# Substitutions in an antibody Fv modelled against septation protein SpoVG

The target was septation protein SpoVG from unclassified Candidatus Omnitrophota.

Target sequence: MLNFTVKRLYRFDGEGSLKAIADVAIGEEFLVKGFRVVEGKKGIFVSGPQQAGNDGKWYPTAYPLNDEIKKELEKVVMEAFGNGE

Starting Fv, with heavy (HC) and light (LC) chains each numbered sequentially: VH: DVQLQESGPSLVKPSQTLSLTCSVTGDSKKKYIWSWIRKFPGNRLEYMGFVYSSGRARYNPSLKSRISITRDTSKNQYYLDLNSVTTEDTATYYCANGINGYWGQGTLVTVSA VL: DIVLTQSPATLSVTPGNSVSLSCRASQSVSFLLHWYQQKSHESPRLLIKYADILNSGIPSRFSGSGSGTDFTLSINSVETEDFGMYFCQQAYQLSSTFGGGTKLEIK

This is the structural model for those sequences.
């Protein structure tokens, strides 16, 4: 199982949907920047880093390849968000 | 370690404003969100709202017309004002950051004539 | 509003036996569900966060499971100190809600 650690988290207190951005280390050796905590219409969720493509659409740049790892990563980010970092 | 204590009147008359203070002490390196939560007779818990370190607050929609949560960062104090109270507002009031496990002792406020 | 329905309302158990407490949400709350214990004359105590993460200092006989709408708190080999009220809380919406509670009592 990959180990995920949030190295930085920046919280936004404003009215916009973006509530935080986070940088996540994988195995304490590889850093992925740009995870987001977003308040959607139904509730709060984690969104991964994205980059605009030539077609104007947004594409993930780093993402988990299975649902179990996806859930683990999202929980680590949400825990950091809830801890008040 | 962080410690929370609620203070304020234990008895408030109907139609008045209930005002409580949460005093936060101890060494805190983090800017926590502080919430107000109340427990009614009969063991029902209600989340009332919270305030960010910036002073911006979010409220339970059912209380939105009557509630104000504010803070004074110089005193490290957080305030609950609940307007136009009725006997149905009788409860034990807590300040908390539940996800980090910080809860005050709670203060019972009785609303009666 | 997201309604959390806890069942059973009261659960009687002999110490040493294992129990499961249910919390069901009226709509998905993802994994954003927390469990608290509250004994008489005490403040709530965080047991489980984010559905299945054991809070620091909580005995390992406590565990949580579930996602979406259906969540379970399990206590393996109940001890006398475990009796009291248990509440679930959803944090999927920033103005969160609590379940009605389950009273765990000695049989």
């Amino acid at each position: 199982m990959l180990n995920f650690t949030v190295k930085r988290l920046y919280r936004f207190d404003g009215e916009g949907s973006l509530k935080a951005i986070a940088d996540v280390a994988i195995g304490e050796e590889f850093l992925v920047k740009g995870f987001r905590v977003v308040e959607g219409k139904k509730g709060i969720f984690v969104s991964g880093p994205q980059q605009a493509g030539n077609d104007g659409k947004w594409y993930p740049t780093a993402y988990p390849l299975n649902d179990e790892i996806k859930k683990e990563l999202e929980k680590v980010v949400m825990e950091a968000f809830g801890n008040g970092e | 370690d962080v410690q929370l204590q609620e203070s304020g009147p234990s008895l408030v008359k109907p139609s008045q404003t209930l005002s409580l203070t949460c005093s936060v002490t101890g060494d805190s390196k983090k800017k926590y969100i502080w919430s107000w939560i109340r427990k009614f007779p009969g063991n029902r818990l209600e989340y009332m709202g919270f305030v960010y370190s910036s002073g911006r607050a979010r409220y339970n929609p059912s209380l939105k017309s009557r509630i104000s949560i504010t803070r004074d960062t110089s005193k490290n104090q957080y305030y609950l004002d609940l307007n136009s109270v009725t006997t149905e507002d009788t409860a034990t009031y807590y300040c908390a950051n539940g996800i980090n496990g910080y809860w005050g002792q709670g203060t019972l406020v009785t609303v009666s004539a | 509003d997201i309604v959390l329905t806890q069942s059973p309302a009261t659960l009687s158990v002999t110490p040493g036996n294992s129990v499961s407490l249910s919390c069901r949400a009226s709509q998905s709350v993802s994994f954003l569900l927390h469990w608290y214990q509250q004994k008489s004359h005490e403040s709530p105590r965080l047991l489980i966060k984010y559905a299945d993460i054991l809070n620091s200092g909580i005995p390992s006989r406590f565990s949580g499971s579930g996602s979406g709408t259906d969540f379970t708190l399990s206590i393996n080999s109940v001890e006398t100190e475990d009796f009291g009220m248990y509440f679930c809380q959803q944090a999927y919406q920033l103005s969160s809600t609590f379940g009605g509670g389950t009273k765990l009592e000695i049989k």

All structures and outcomes reported here were predicted by computation, and none was measured experimentally.

## 1. HC I33A and LC Q93D

For HC I33A with LC Q93D, the predicted outcome was a large loss of affinity relative to the starting design, which remained the reference. HC I33 had only grazed target R11, and LC Q93 target K42. The mutant could not be placed reliably on the target, and these marginal contacts did not explain why.

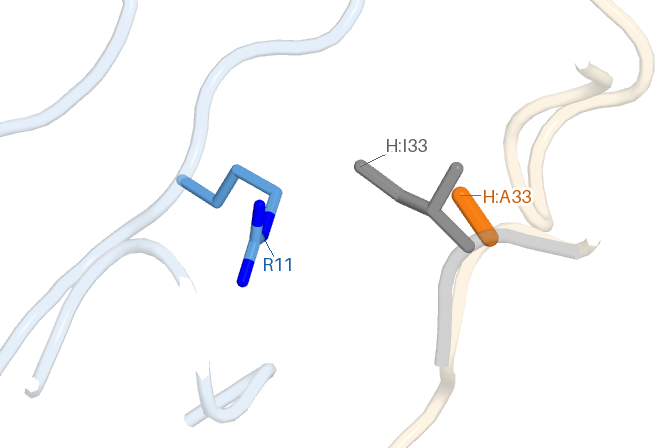
HC I33A near target R11, overlaid on the earlier pose, with the old side chain gray, the new one orange and target residues blue. In every panel, a dashed line is a polar contact in that particular model; the text follows the consensus of the predictions, so the two can differ.

## 2. HC I33F and LC I53T

The HC I33F, LC I53T mutant was set against the reference, and its predicted binding was superior. In CDR-H1, F33 packed against target R11 and F81, where isoleucine had hardly reached the surface. In CDR-L2, T53 replaced packing on target K75 with a hydrogen bond. Longer reach at the first site and a polar partner for lysine at the second may both have helped. This mutant became the reference.

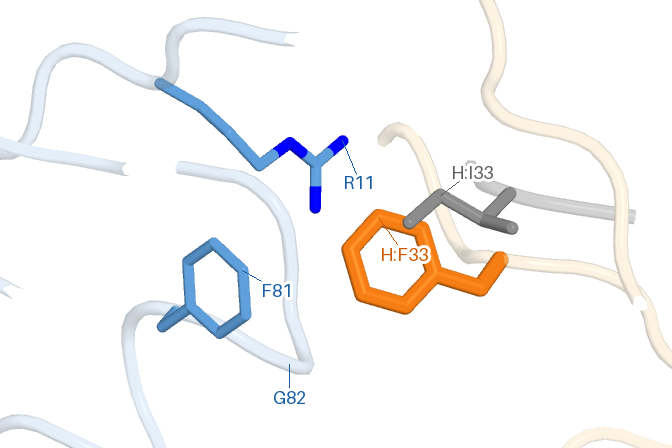
HC I33F with target R11, F81 and G82.

## 3. HC I99F and HC G101R

HC I99F and G101R were evaluated together, and the verdict was a predicted gain. Neither CDR-H3 position had held a stable contact in the reference. F99 now lay against M78, F81 and G82, a largely nonpolar patch of target helix suited to an aromatic ring, while R101 formed a salt bridge with target E79. Both substitutions were carried forward.

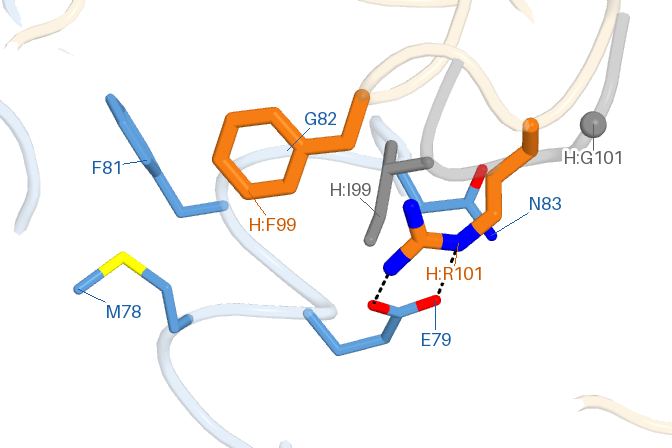
HC I99F and G101R with target M78, E79, F81, G82 and N83.

## 4. HC Y32V and LC F31A, Y50F and D52E

Combining HC Y32V with LC F31A, Y50F and D52E gave a large predicted loss of affinity. HC V32 left target R11 and D13 for N83. Of the helical target residues K71, E74 and K75 covered by LC F31, alanine reached only K71. LC F50 kept its packing but lacked the hydroxyl for hydrogen bonding to target E79, and LC E52 bridged only target K71, where aspartate had also engaged K75. Any of these losses could have contributed, and the reference was retained.

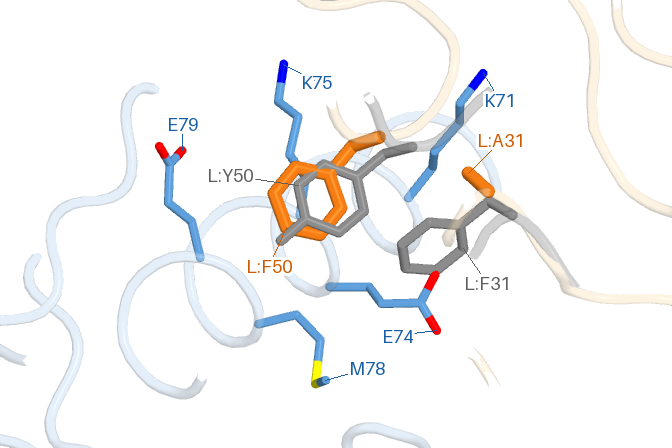
LC Y50F and F31A with target K71, E74, K75, M78 and E79.

## 5. HC K31F and LC Q93N

Compared with the reference, the HC K31F, LC Q93N mutant was predicted to bind far more weakly. HC F31 packed on target N83, where lysine had made no lasting contact, and LC position 93 stayed peripheral. However, HC Y52, S54 and R56 all lost interactions with target D13, suggesting that rearranging CDR-H1 came at the expense of CDR-H2. Neither substitution was kept.

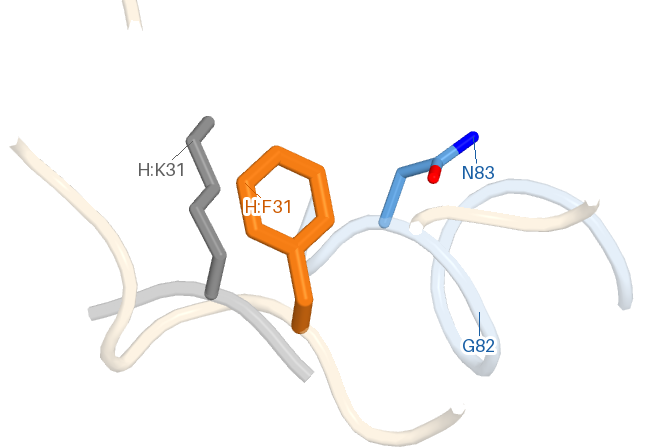
HC K31F with target G82 and N83.

## 6. HC R56I and LC F31Y, Y92R and L94I

HC R56I was assessed with LC F31Y, Y92R and L94I, and the verdict was a large predicted loss. No dependable pose emerged, so only the former contacts could be examined. Isoleucine could not replace the salt bridge from HC R56 to target E15, and LC Y92R put a positive charge where a ring had packed on target K42, G43 and I44. The other two substitutions were more conservative, but none was isolated. The reference stood.

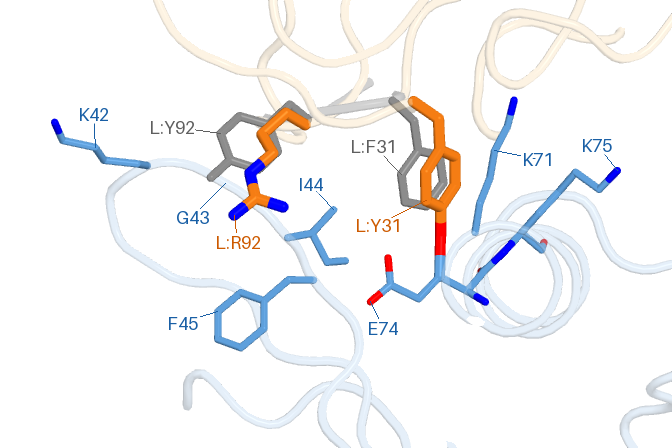
LC Y92R and F31Y with target K42, G43, I44, F45, K71, E74 and K75.

## 7. HC K30N and LC D52V

For HC K30N with LC D52V, the predicted outcome was a large drop in affinity. HC position 30 remained at the fringe of the interface. LC V52 lost the salt bridges that aspartate had made with target K71 and K75, the likelier cause, since valine offered nothing to this basic pair. HC R101 also switched from target E79 to E85. The reference was unchanged.

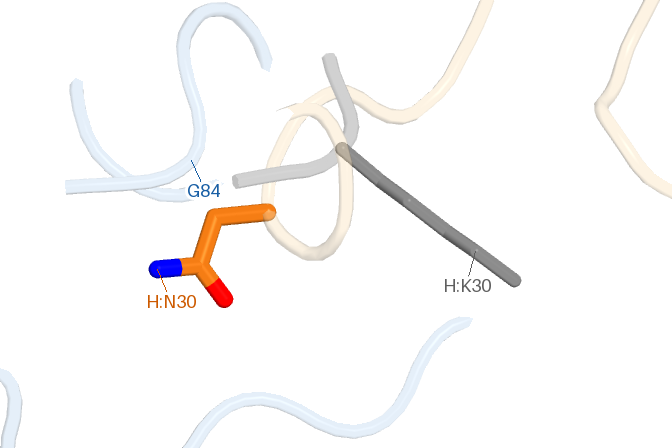
HC K30N with target G84.

## 8. HC F33M and N100L and LC L32Y and A91L

The mutant carrying HC F33M and N100L and LC L32Y and A91L surpassed the reference in predicted binding. LC Y32 preserved the leucine's packing on target I44 and M78 and added packing and a hydrogen bond to E74, a good match for a mixed nonpolar and acidic site. HC M33 kept target F81 but not G82, while HC L100 and LC L91 made only glancing contacts.

HC N97 and the backbones of HC F99 and R101 gained hydrogen bonds to target N83, although R101 gave up its salt bridge to target E79. Credit could not be assigned to one substitution, and all four entered the new reference.

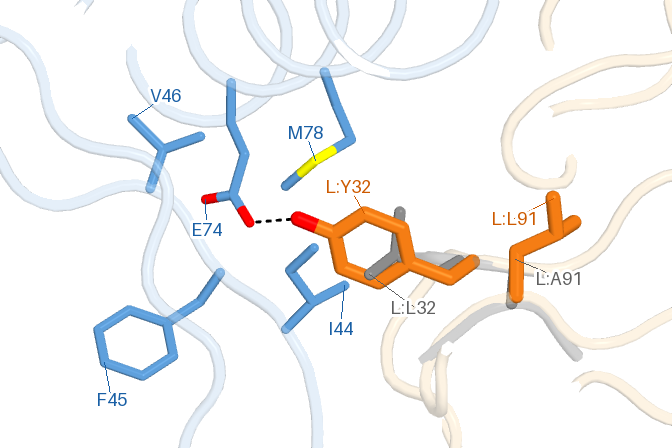
LC L32Y and A91L with target I44, F45, V46, E74 and M78.

## 9. HC S54G, N97H and F99V and LC Y32L

HC S54G, N97H and F99V were evaluated with LC Y32L, and the verdict was a predicted loss. HC G54 and H97 lacked the former hydrogen bonds to target D13 and N83, respectively. HC V99 packed only on target G82, losing F81 and both backbone hydrogen bonds, and LC L32 no longer reached target E74. A new salt bridge from HC K30 to target E85 apparently did not compensate. The reference was retained.

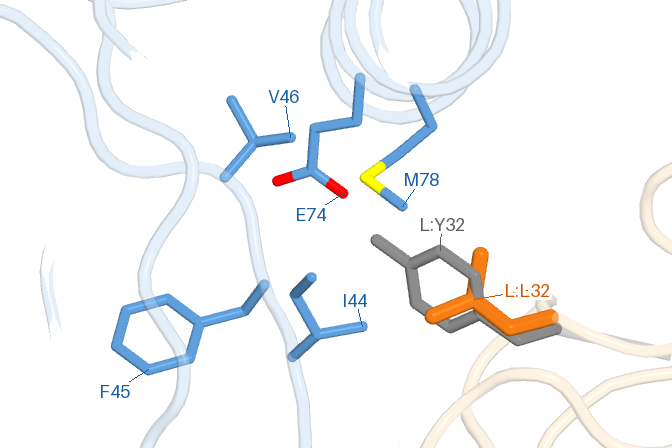
LC Y32L with target I44, F45, V46, E74 and M78.

## 10. HC F99W and LC L94F

HC F99W with LC L94F produced essentially no change in predicted affinity. HC W99 kept the phenylalanine's contacts, added packing on target M78 and N83, and hydrogen-bonded to the M78 backbone. LC F94 extended from target E39 and I44 to K19 and F81. Larger rings thus appeared to be tolerated, but the contacts did not explain the absence of a gain. Neither substitution was adopted.

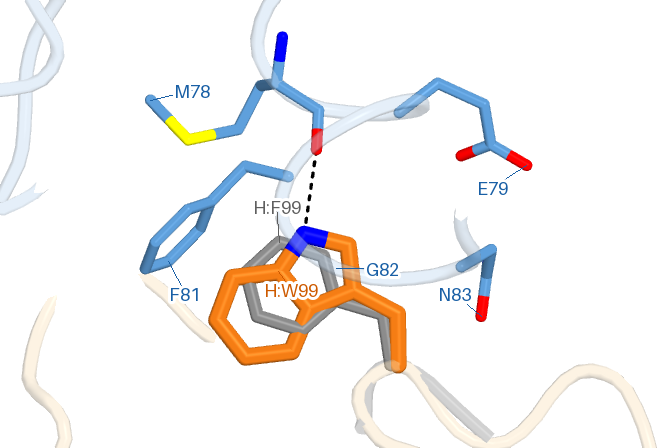
HC F99W with target M78, E79, F81, G82 and N83.

## 11. HC K30R and HC K31S

When the HC K30R, K31S mutant was set against the reference, its predicted binding was about the same. R30, like the lysine before it, only skimmed the target near G84, and S31 preserved the hydrogen bond to the backbone of target N83. This edge of CDR-H1 seemed to accept some polar exchanges. The reference stayed in place.

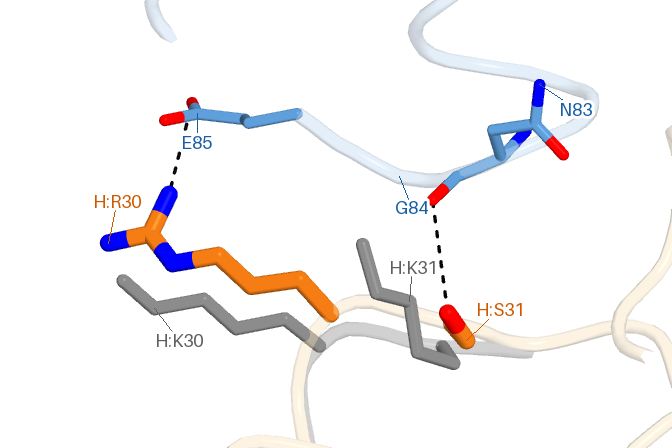
HC K31S and K30R with target N83, G84 and E85.

## 12. HC M33I and F99I and LC Y32M and Q93N

HC M33I and F99I were assessed with LC Y32M and Q93N, giving a large predicted loss. Both isoleucines lost target F81, with HC I33 moving to G82 and HC I99 to E79. LC M32 held target M78 but not I44 or E74, and LC N93 made no persistent contact. HC N97 and R101 also released target N83. The branched side chains may have been too short to cover F81, though this was not tested separately. The mutant was discarded.

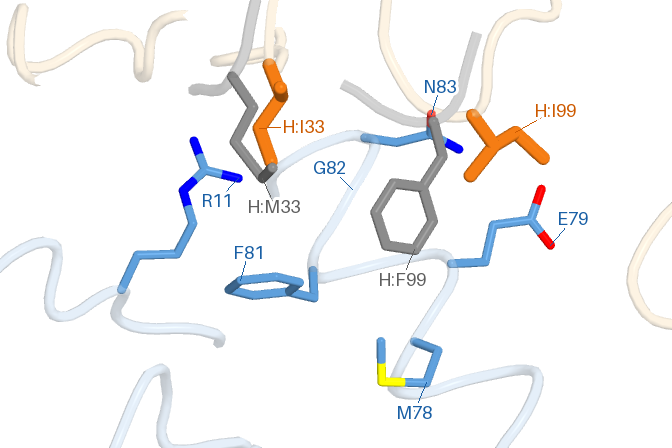
HC F99I and M33I with target R11, M78, E79, F81, G82 and N83.

## 13. HC R56S and F99Y and LC Y50V and D52E

For HC R56S and F99Y with LC Y50V and D52E, the predicted outcome was a large loss of affinity, with no reliable binding pose. The substitutions removed the charge of HC R56, which had paired with target E15, and the ring of LC Y50, which had covered target K75, M78 and E79. They also lengthened the acid facing target K71 and K75. HC Y99, previously a phenylalanine on target F81 and G82, could not be judged amid these changes. The reference was kept.

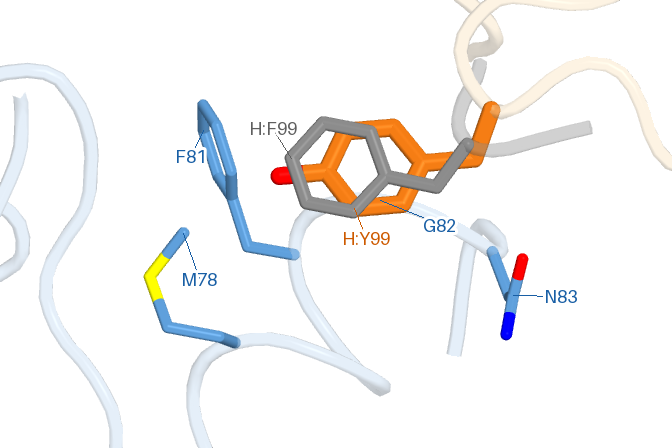
HC F99Y with target M78, F81, G82 and N83.

## 14. HC Y32V and R58Y and LC T53V and Y92W

The mutant with HC Y32V and R58Y and LC T53V and Y92W was far inferior to the reference in predicted binding. HC V32 kept target R11 and added F81, but HC Y58 lost the salt bridge to target E39, even as it removed a positive charge near target K19. LC V53 lacked the hydroxyl that had bonded to target K75. LC W92 merely brushed target K42 and G43 and lost the backbone pairing with I44, perhaps because of its bulk. None was carried forward.

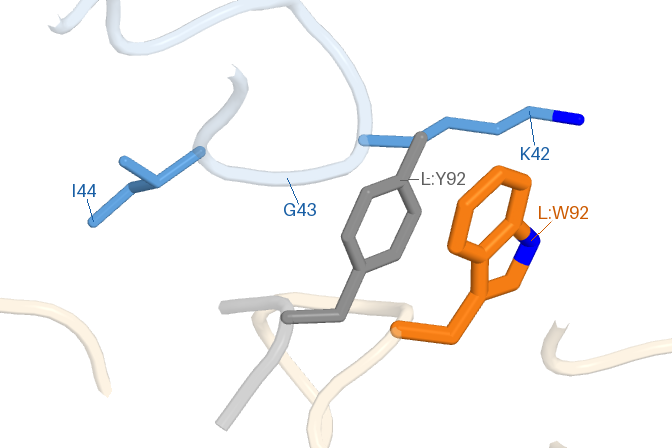
LC Y92W with target K42, G43 and I44.

## 15. HC G98Y and HC R101T

HC G98Y and R101T were evaluated together, and the verdict was a large predicted loss. Y98 grazed target I44 instead of G82 and N83, while T101 lost the arginine's packing and backbone hydrogen bond to N83. HC N97 also lost target N83, and HC S54 lost target D13. Replacing a glycine with a bulky ring may have reshaped CDR-H3 and shifted the pose. The reference was retained.

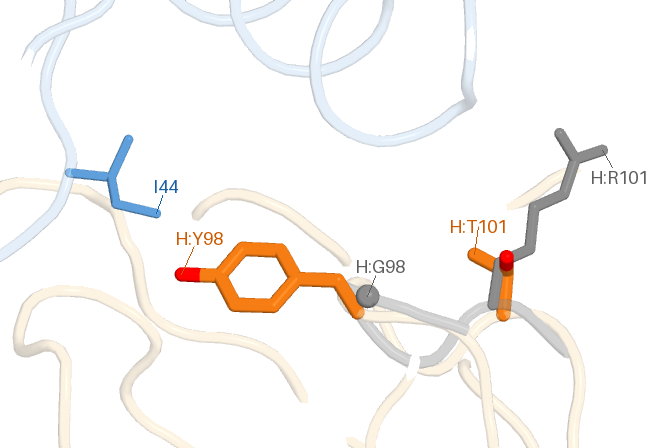
HC R101T and G98Y with target I44, the earlier binder overlaid on the new pose.

## 16. LC Y50R and LC Y92F

LC Y50R with Y92F gave a large predicted loss of affinity. F92 reproduced the tyrosine's contacts with target K42, G43 and I44. R50 formed a salt bridge with target E79 but lost the packing on M78 and the hydrogen bond to the E79 backbone, making it the more plausible cause. HC contacts with target F81, G82 and N83 were also lost. The reference stood.

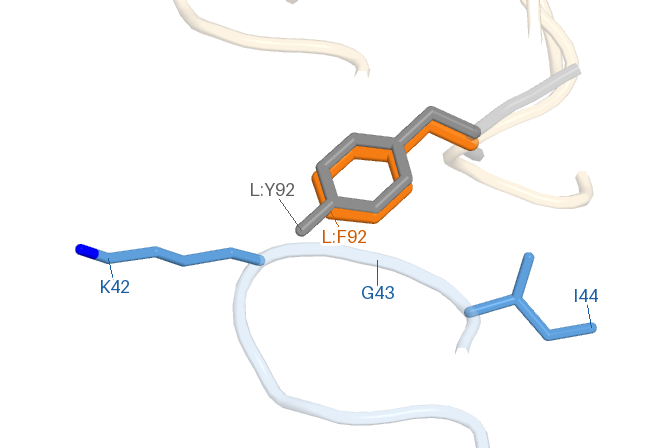
LC Y92F with target K42, G43 and I44.

## Final design and interface preferences

Mutant 8 was the best overall and was predicted to bind far better than the starting Fv, with a confidently modelled interface. It carried HC I33M, I99F, N100L and G101R and LC L32Y, I53T and A91L.

Final sequence: VH: DVQLQESGPSLVKPSQTLSLTCSVTGDSKKKYMWSWIRKFPGNRLEYMGFVYSSGRARYNPSLKSRISITRDTSKNQYYLDLNSVTTEDTATYYCANGFLRYWGQGTLVTVSA VL: DIVLTQSPATLSVTPGNSVSLSCRASQSVSFYLHWYQQKSHESPRLLIKYADTLNSGIPSRFSGSGSGTDFTLSINSVETEDFGMYFCQQLYQLSSTFGGGTKLEIK

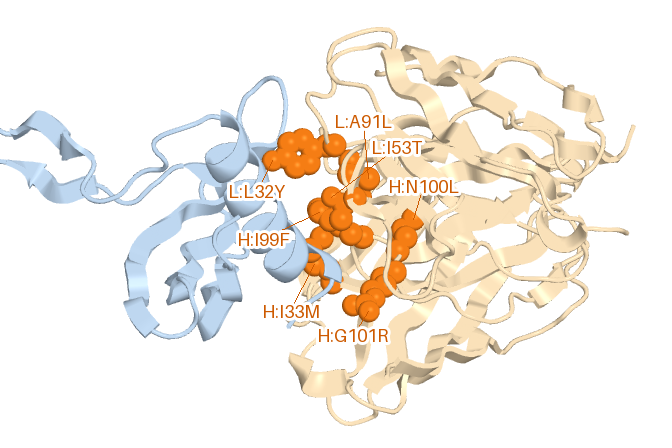
The final complex, with the target pale blue, the binder pale orange and side chains that differ from the start as orange spheres.

Because substitutions were always combined, individual preferences were inferred. The predictions favored covering the nonpolar target residues I44, M78 and F81: methionine or phenylalanine at HC 33, phenylalanine or tryptophan at HC 99, and tyrosine at LC 32 and 50, where the hydroxyls could also reach target E74 and E79. LC F31 packed along the same helix, and LC Y92 paired its backbone with target I44.

Around this core, the predictions favored complementary polar groups: LC D52 and T53 facing the target's K71/K75 pair, LC K49 facing E79, and HC R56 and R58 facing E15 and E39. Hydrogen bonds from CDR-H2 to target D13 and from CDR-H3 to target G82 and N83 completed the interface.

The predictions disfavored combinations that put small or branched side chains at HC 33 or 99, removed the tyrosine at LC 32 or 50, replaced LC D52 even with glutamate, or added bulk at HC G98. Extra contacts alone did not ensure a predicted gain, particularly when the hold on target D13 or N83 was lost.